A protein surface that mixes greasy and charged side chains sets a binder two tasks at once: to shield the nonpolar groups from water, and to supply a partner for any polar group it buries along the way. The surface here belonged to a fluoroacetyl-CoA-specific thioesterase-like domain-containing protein from Mycosphaerellales, and the binder was a 114-residue nanobody. All structures came from modelling, and the effects on binding were predicted by evaluating those models, with nothing measured.

Target sequence: MAGGQLKDGTTLTSHFKVLESDLASVVSPDPTDVHARVLATPRVIAFMEMVSARMLVPHLAPGQLSVGVKVDDMTHSAATQVGKEVSVTATFLRKEGKKFLFDVVAADGAGEIGKARHERAIVDEERLMSGARKRAAGGSKI

Starting nanobody: QVQLVETGGGLVQPGGSLRLSCTASGFIFSNYYMTWYRQAPGKQRELVAVIFGDNGDTNYTDSVRGRFTISRDNTKNMVYLQMNSLKPEDTAVYYCNVGNSYSWGQGTQVTVSS

The two are predicted to dock like this:
């Protein structure tokens, strides 16, 4: 397999500076959806997905990518201001069939800010895009 | 059009070092993770190293971890592979890639032989 097998218990940690584009106040395109100027929960989830996906990159063949399948038990328990650093640690638990399972923890300088369980699958990009087009075309036939 | 040009290969003795360079064009370089692959004669092309554009995180296959270092210069659209403690098993054509795309350059030959 490309890059060898991913071992159970392998961890990867990445660091993300909270940008203006990561704030809850800018998540919705509707100006009537008013939110605080703190790191948005969807962006914490995005960081969790990014770290999990990065752990899989050495195991991708050309033309492959990983896609998110599931995010479970997500908690976002503390607010983080713009300009602060968030660390996100993914732990690869095991492979179940085609799914790669991760525990993911996010923290800032004051401690843990969130955690989730995350599942990803490795797919061929051209097959993924072809499938998306076929779904759209089949839906149009009604 | 994605264009990738690899340079810096050569003949080197076991234990030696080489630095490979890759010039990339045809895409917004800083938006993509960059990779090095290698292909030995009669073998499939295999990933060697990856570097991410947003925070500079890296990862490596086990066979090169601790010996090879991937780096990038987003201002020059360049990716590098510093290869130290080279072994005969590292003999291959080395390719850079944007992500793990199907777009390939000519590659650069690295030969490790006494």
């Amino acid at each position: 397999m490309a890059g060898g097998q991913l071992k159970d218990g392998t961890t990867l940690t990445s660091h993300f500076k909270v940008l203006e584009s990561d704030l809850a106040s800018v998540v919705s395109p509707d100006p009537t959806d008013v939110h605080a100027r703190v790191l948005a929960t969807p962006r914490v989830i995005a960081f969790m997905e990014m770290v999990s996906a990065r752990m899989l990159v050495p195991h991708l063949a050309p033309g492959q990518l990983s896609v998110g399948v599931k995010v479970d038990d997500m908690t976002h328990s503390a607010a983080t201001q713009v300009g602060k650093e968030v660390s996100v640690t993914a732990t690869f638990l095991r492979k179940e069939g085609k799914k790669f399972l991760f525990d993911v923890v996010a923290a800032d300088g004051a401690g843990e800010i969130g955690k989730a369980r995350h599942e990803r699958a490795i797919v061929d990009e051209e097959r993924l895009m072809s499938g998306a087009r076929k779904r759209a075309a089949g839906g149009s036939k009604i | 059009q994605v264009q990738l040009v690899e340079t810096g290969g050569g003949l080197v003795q076991p234990g030696g070092s080489l630095r490979l360079s890759c010039t990339a064009s045809g895409f917004i370089f800083s938006n993509y993770y960059m990779t090095w692959y290698r292909q030995a004669p009669g073998k499939q092309r295999e990933l060697v190293a990856v570097i991410f554009g947003d925070n500079g995180d890296t990862n490596y296959t086990d066979s090169v971890r601790g010996r090879f270092t991937i780096s990038r210069d987003n201002t020059k659209n360049m990716v590098y592979l510093q290869m130290n403690s080279l072994k005969p098993e590292d003999t291959a054509v080395y390719y850079c890639n944007v992500g793990n795309s199907y777009s390939w350059g000519q590659g650069t030959q690295v030969t490790v032989s006494s």

Residues are numbered sequentially along each chain, not by an antibody scheme. Each variant was built on and compared with the baseline, meaning the best design up to that point. The first baseline was the starting nanobody, which the modelling could not place reliably on the target.

The first variant carried F52L in CDR2, where the binder's Phe52 had no contacts that could be assigned. The F52L form was predicted to grip the target less tightly, and the baseline stayed as it was. Leucine is smaller than phenylalanine and lacks its flat face, but this variant also had no dependable placement, so no contact explained the result.

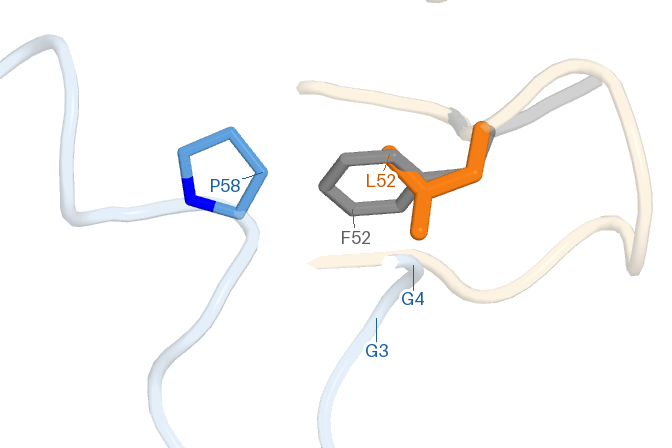
F52L, with the old binder laid onto the new pose near target Gly3, Gly4 and Pro58; in the close-ups the old side chain is gray, the new one orange and target residues blue. These views use one predicted model apiece and draw its polar contacts as dashes; some don't hold up in repeat predictions, and the text doesn't count them.

N59I replaced a polar CDR2 asparagine, likewise without assignable contacts. In the model, it rendered the binder stickier toward the target, and this variant became the baseline. The nanobody now took up a defined position, with Ile59 resting against the target's Pro58. A branched hydrocarbon suits the nonpolar ring of proline, and the pairing probably helped anchor the complex.

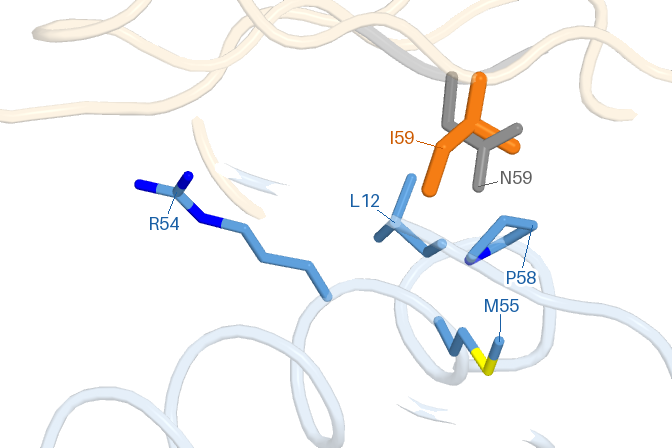
N59I beside target Leu12, Arg54, Met55 and Pro58.

Y33I, D57M and Y102M came together, one in each CDR. The binder's Tyr33 had leaned on target Val57, while its Asp57 had touched and hydrogen-bonded to target Ser14 and formed a salt bridge with target Arg54. Tyr102 had covered target Pro62 and Gly63, with a hydrogen bond to the Pro62 backbone. Incorporating the three was predicted to reduce affinity sharply, and they were dropped. The binder no longer had a reliable position. Losing two rings and a charge pair could account for that, though no single substitution could be blamed.

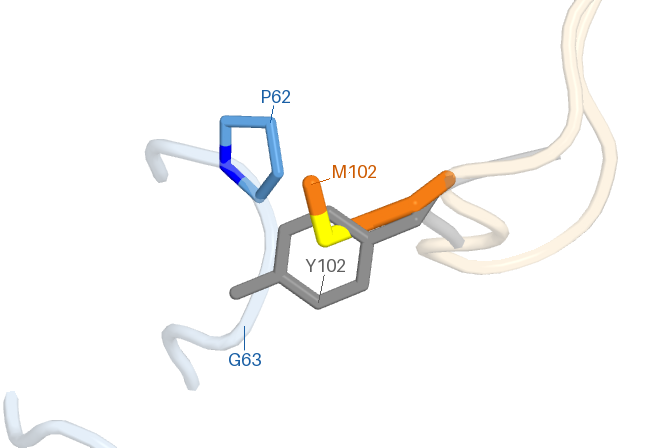
Y102M, with the variant laid onto the earlier design's pose, near target Pro62 and Gly63.

The next variant combined D54Y and N55D in CDR2 with Y102R in CDR3. The binder's Asp54 had made no lasting contact, Asn55 had hydrogen-bonded to target Arg54, and Tyr102 had sat on target Pro62 and Gly63. This form was predicted to hold the target more tightly and became the baseline. Tyr54 lay against target Phe16 and Met50, and Asp55 formed a salt bridge with target Arg54. Arg102 still covered Pro62 and Gly63, and added salt bridges to target Asp124 and Glu126. Elsewhere, the binder's Asn100 gained a hydrogen bond to target Glu125, its Asp57 stopped packing on target Ser14, and its Asp62 lost a salt bridge to target Lys7. Better charge matching in both loops was a plausible cause, but the credit belonged to the set.

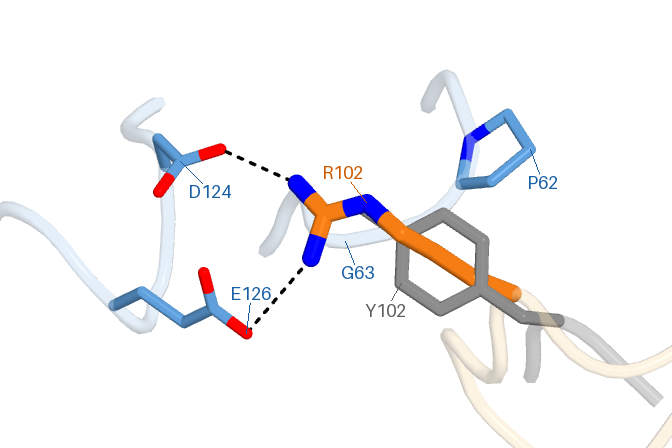
Y102R with target Pro62, Gly63, Asp124 and Glu126.

N100L altered a CDR3 asparagine that lay against target Gly63, shared a backbone-to-backbone hydrogen bond with it, and also hydrogen-bonded to Glu125 and the backbone of Gln64. The substitution made the modelled binder less sticky and was not kept. Leu100 preserved the backbone bond and touched target Gly63, Gln64, Leu65 and Glu125, but the other two hydrogen bonds disappeared. Leucine is about the size of asparagine without its amide, so the wider packing apparently did not repay the lost polar pairing.

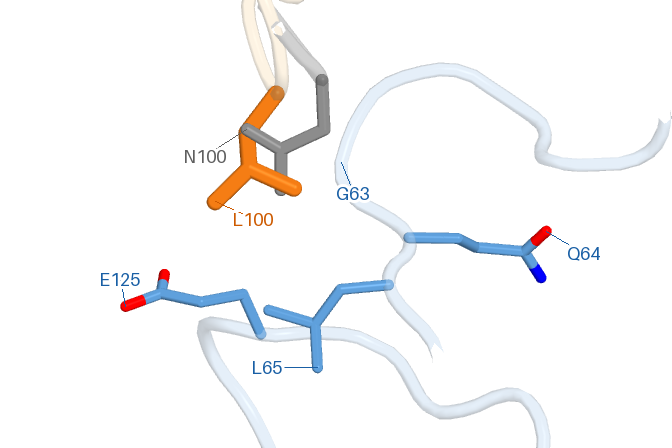
N100L among target Gly63, Gln64, Leu65 and Glu125.

Y54F removed the hydroxyl from the CDR2 ring that rested on target Phe16 and Met50. It was predicted to lower affinity, so tyrosine stayed. Phe54 touched the same two residues, and the contacts gave no explanation for the difference.

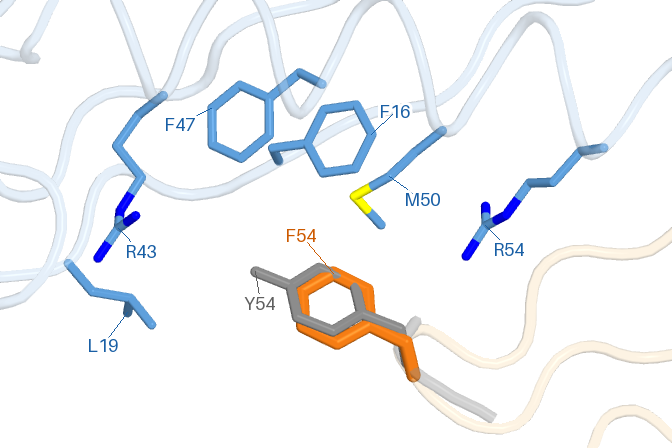
Y54F near target Phe16, Arg43, Phe47, Met50 and Arg54.

Y33Q exchanged the CDR1 tyrosine lying on target Val57 for a flexible amide. The Y33Q form had a weaker predicted grip and was set aside. Gln33 only grazed the valine, and the binder's Asn100 traded its hydrogen bond with target Glu125 for one to the backbone of Ala61. A broad ring probably covered the valine's methyl groups better than a slim polar chain could.

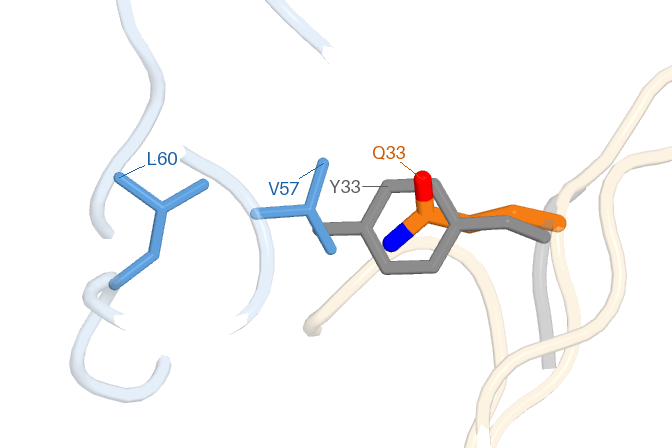
Y33Q next to target Val57 and Leu60.

D55E, D57Y and N100D were then introduced together. The binder's Asp55 and Asp57 had both paired with target Arg54, Asp57 had also bonded to target Ser14, and Asn100 had been linked to target Gly63, Gln64 and Glu125. In the prediction, the trio left the binder far less sticky, and the baseline was unchanged. No trustworthy pose remained. Glutamate lengthened one acidic arm, tyrosine removed the other, and Asp100 would have set a negative charge beside target Glu125. Any of these might have contributed.

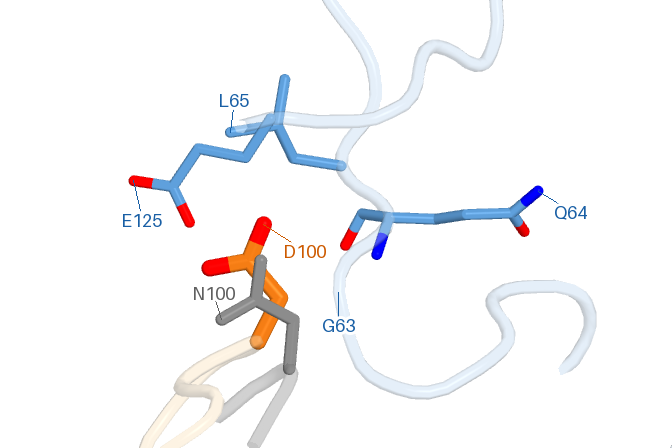
N100D with target Gly63, Gln64, Leu65 and Glu125.

R102K swapped one positive side chain for another in CDR3, where arginine had spanned target Pro62 and Gly63 and paired with Asp124 and Glu126. Incorporating it left the expected affinity about the same, and arginine was retained. Lys102 kept the packing and the Glu126 salt bridge, though not the one to Asp124. A long chain with a single charge pair seemed to suffice.

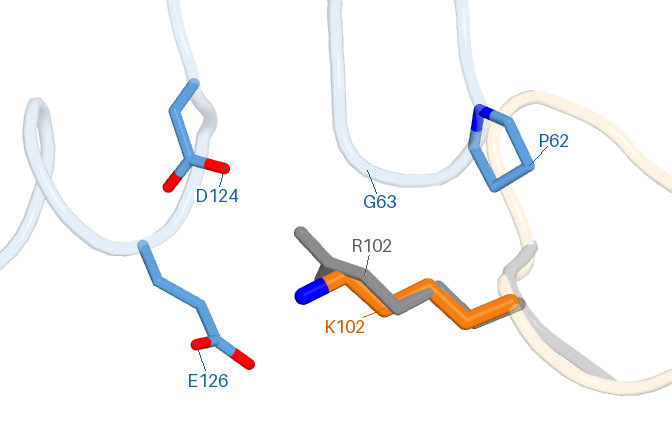
R102K with target Pro62, Gly63, Asp124 and Glu126.

Y54I put a branched aliphatic residue in place of the tyrosine touching target Phe16 and Met50. This form was predicted to grip about as tightly as the baseline, which remained in place. Ile54 made no persistent contact with the target, so the ring's packing appeared dispensable. The contacts did not reveal why isoleucine was tolerated when phenylalanine had been unfavorable.

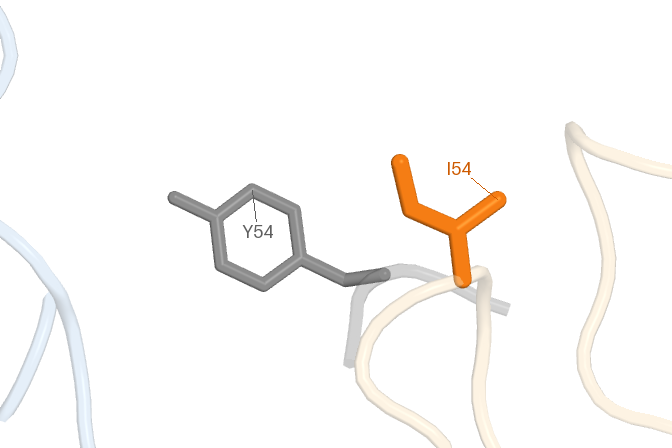
Y54I, with the old binder laid onto the new pose and no target residue close enough to be drawn.

R102S shortened and neutralized the arginine that reached across target Pro62 and Gly63 to Asp124 and Glu126. The modelled binder became less sticky, and the substitution was discarded. Ser102 scarcely reached Pro62 and Gly63 and formed no salt bridge. Together with the lysine result, this suggested that length, positive charge or both mattered here, since serine removed the two at once.

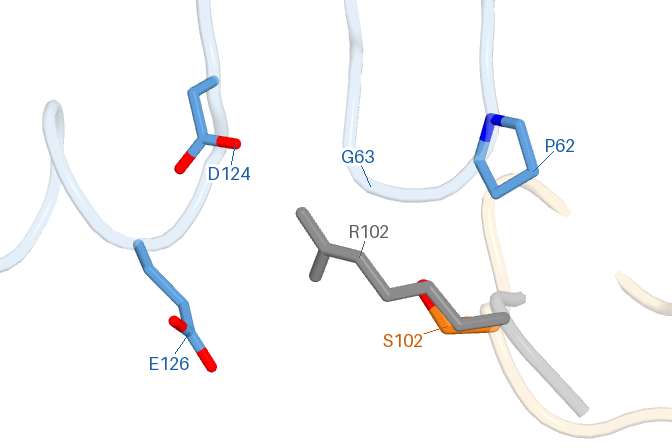
R102S with target Pro62, Gly63, Asp124 and Glu126.

I59N restored the original asparagine in place of the isoleucine on target Pro58. It was predicted to cut affinity steeply, and isoleucine stayed. Asn59 found no stable contact, and the binder's Val50 also came away from target Val57. Position 59 had now been tested alone in both directions, and both results supported the idea that a hydrophobic residue there held the neighboring nonpolar contacts together.

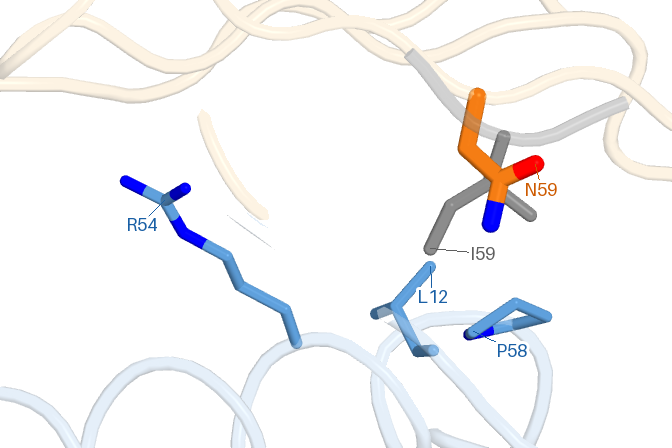
I59N near target Leu12, Arg54 and Pro58.

F52Y added a hydroxyl to the CDR2 phenylalanine, which in this baseline lay against target Arg54 and Val57. The F52Y form was expected to hold the target less tightly and was not carried forward. Tyr52 kept the arginine contact but lost the valine. The binder's Asn100 also shifted, giving up its bond to target Glu125 while touching Leu60 and bonding to the Ala61 backbone. The hydroxyl may have fitted poorly here and nudged the whole nanobody.

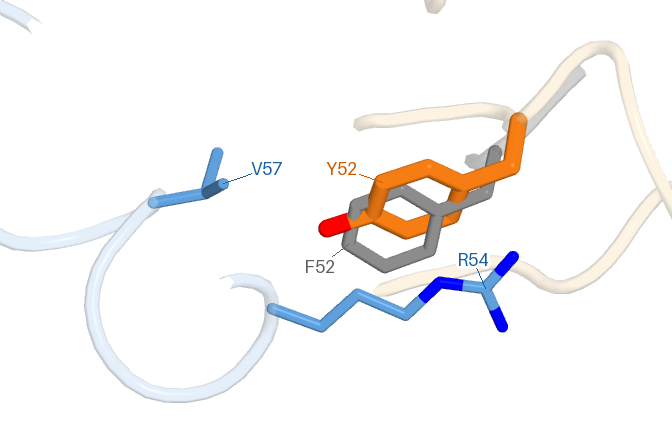
F52Y against target Arg54 and Val57.

Y32S replaced a CDR1 tyrosine that had no regular contact with the target. It rendered the binder stickier in the model and gave a new baseline. Ser32 made no steady contact either, so the interface did not explain the gain. An indirect effect on the shape of the loop was possible.

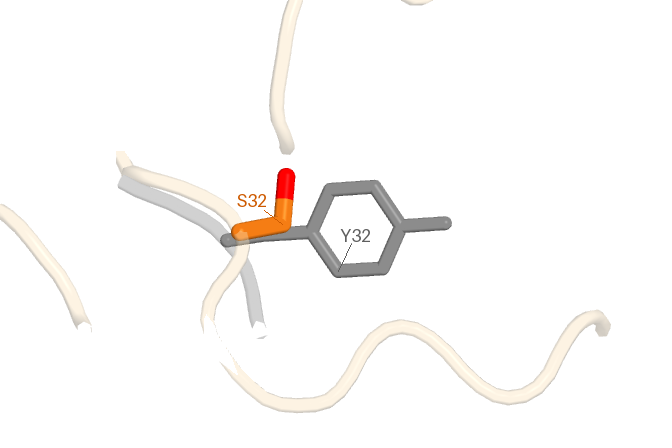
Y32S, with no target residue near enough to be shown.

V50F, Y54M and D55T were combined in CDR2. The binder's Val50 had touched target Val57, its Tyr54 had rested on target Phe16 and Met50, and its Asp55 had paired with target Arg54. Incorporating them was predicted to weaken binding greatly, and none was kept. The complex could no longer be modelled with confidence. Crowding by the new phenylalanine and loss of the salt bridge were both plausible causes, but the effects could not be separated.

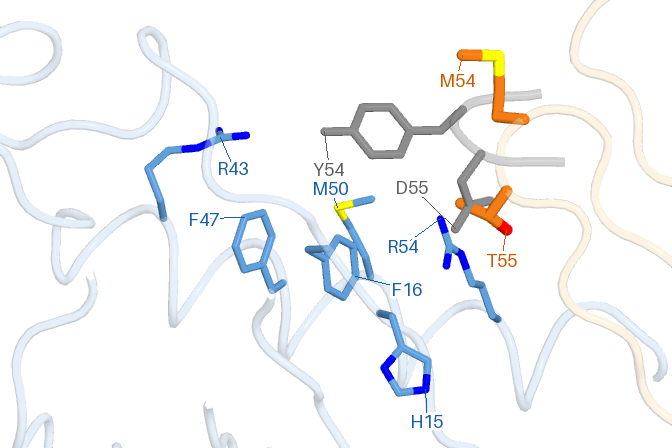
Y54M and D55T near target His15, Phe16, Arg43, Phe47, Met50 and Arg54.

The best design overall was the baseline reached with Y32S, which also carried D54Y, N55D, N59I and Y102R. It was predicted to bind far better than the starting nanobody, and its interface was modelled with confidence.

Final nanobody: QVQLVETGGGLVQPGGSLRLSCTASGFIFSNSYMTWYRQAPGKQRELVAVIFGYDGDTIYTDSVRGRFTISRDNTKNMVYLQMNSLKPEDTAVYYCNVGNSRSWGQGTQVTVSS

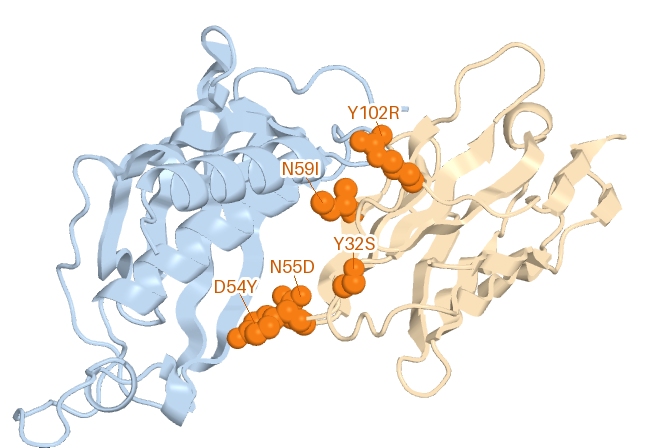
The final complex, with the target pale blue, the binder pale orange and the side chains that differ from the start as orange spheres.

The predictions favored a nonpolar center flanked by matched charges. Target Val57 and Pro58 formed that center, covered by the binder's Tyr33, Val50, Phe52, Ile59 and framework Leu47. The clearest preference was for hydrophobic isoleucine at position 59, with tyrosine favored at 33 and phenylalanine at 52. On one flank, the binder's Asp55 and Asp57 paired with target Arg54, although neither was tested alone. On the other, a long positive residue at 102 crossed target Pro62 and Gly63 to an acidic partner, Asp124 in the final model, while Asn100 supplied hydrogen bonds to target Gly63, Gln64 and Glu125. Binder position 54 accepted tyrosine or isoleucine, and serine was preferred to tyrosine at 32, both for unclear reasons.

The models disfavored polar amides at binder positions 33 and 59, leucine or tyrosine at 52, phenylalanine at 54, leucine at 100 and a short neutral residue at 102. Every combination that removed one of the aspartates facing target Arg54 also fared very poorly, so the predictions favored leaving both in place.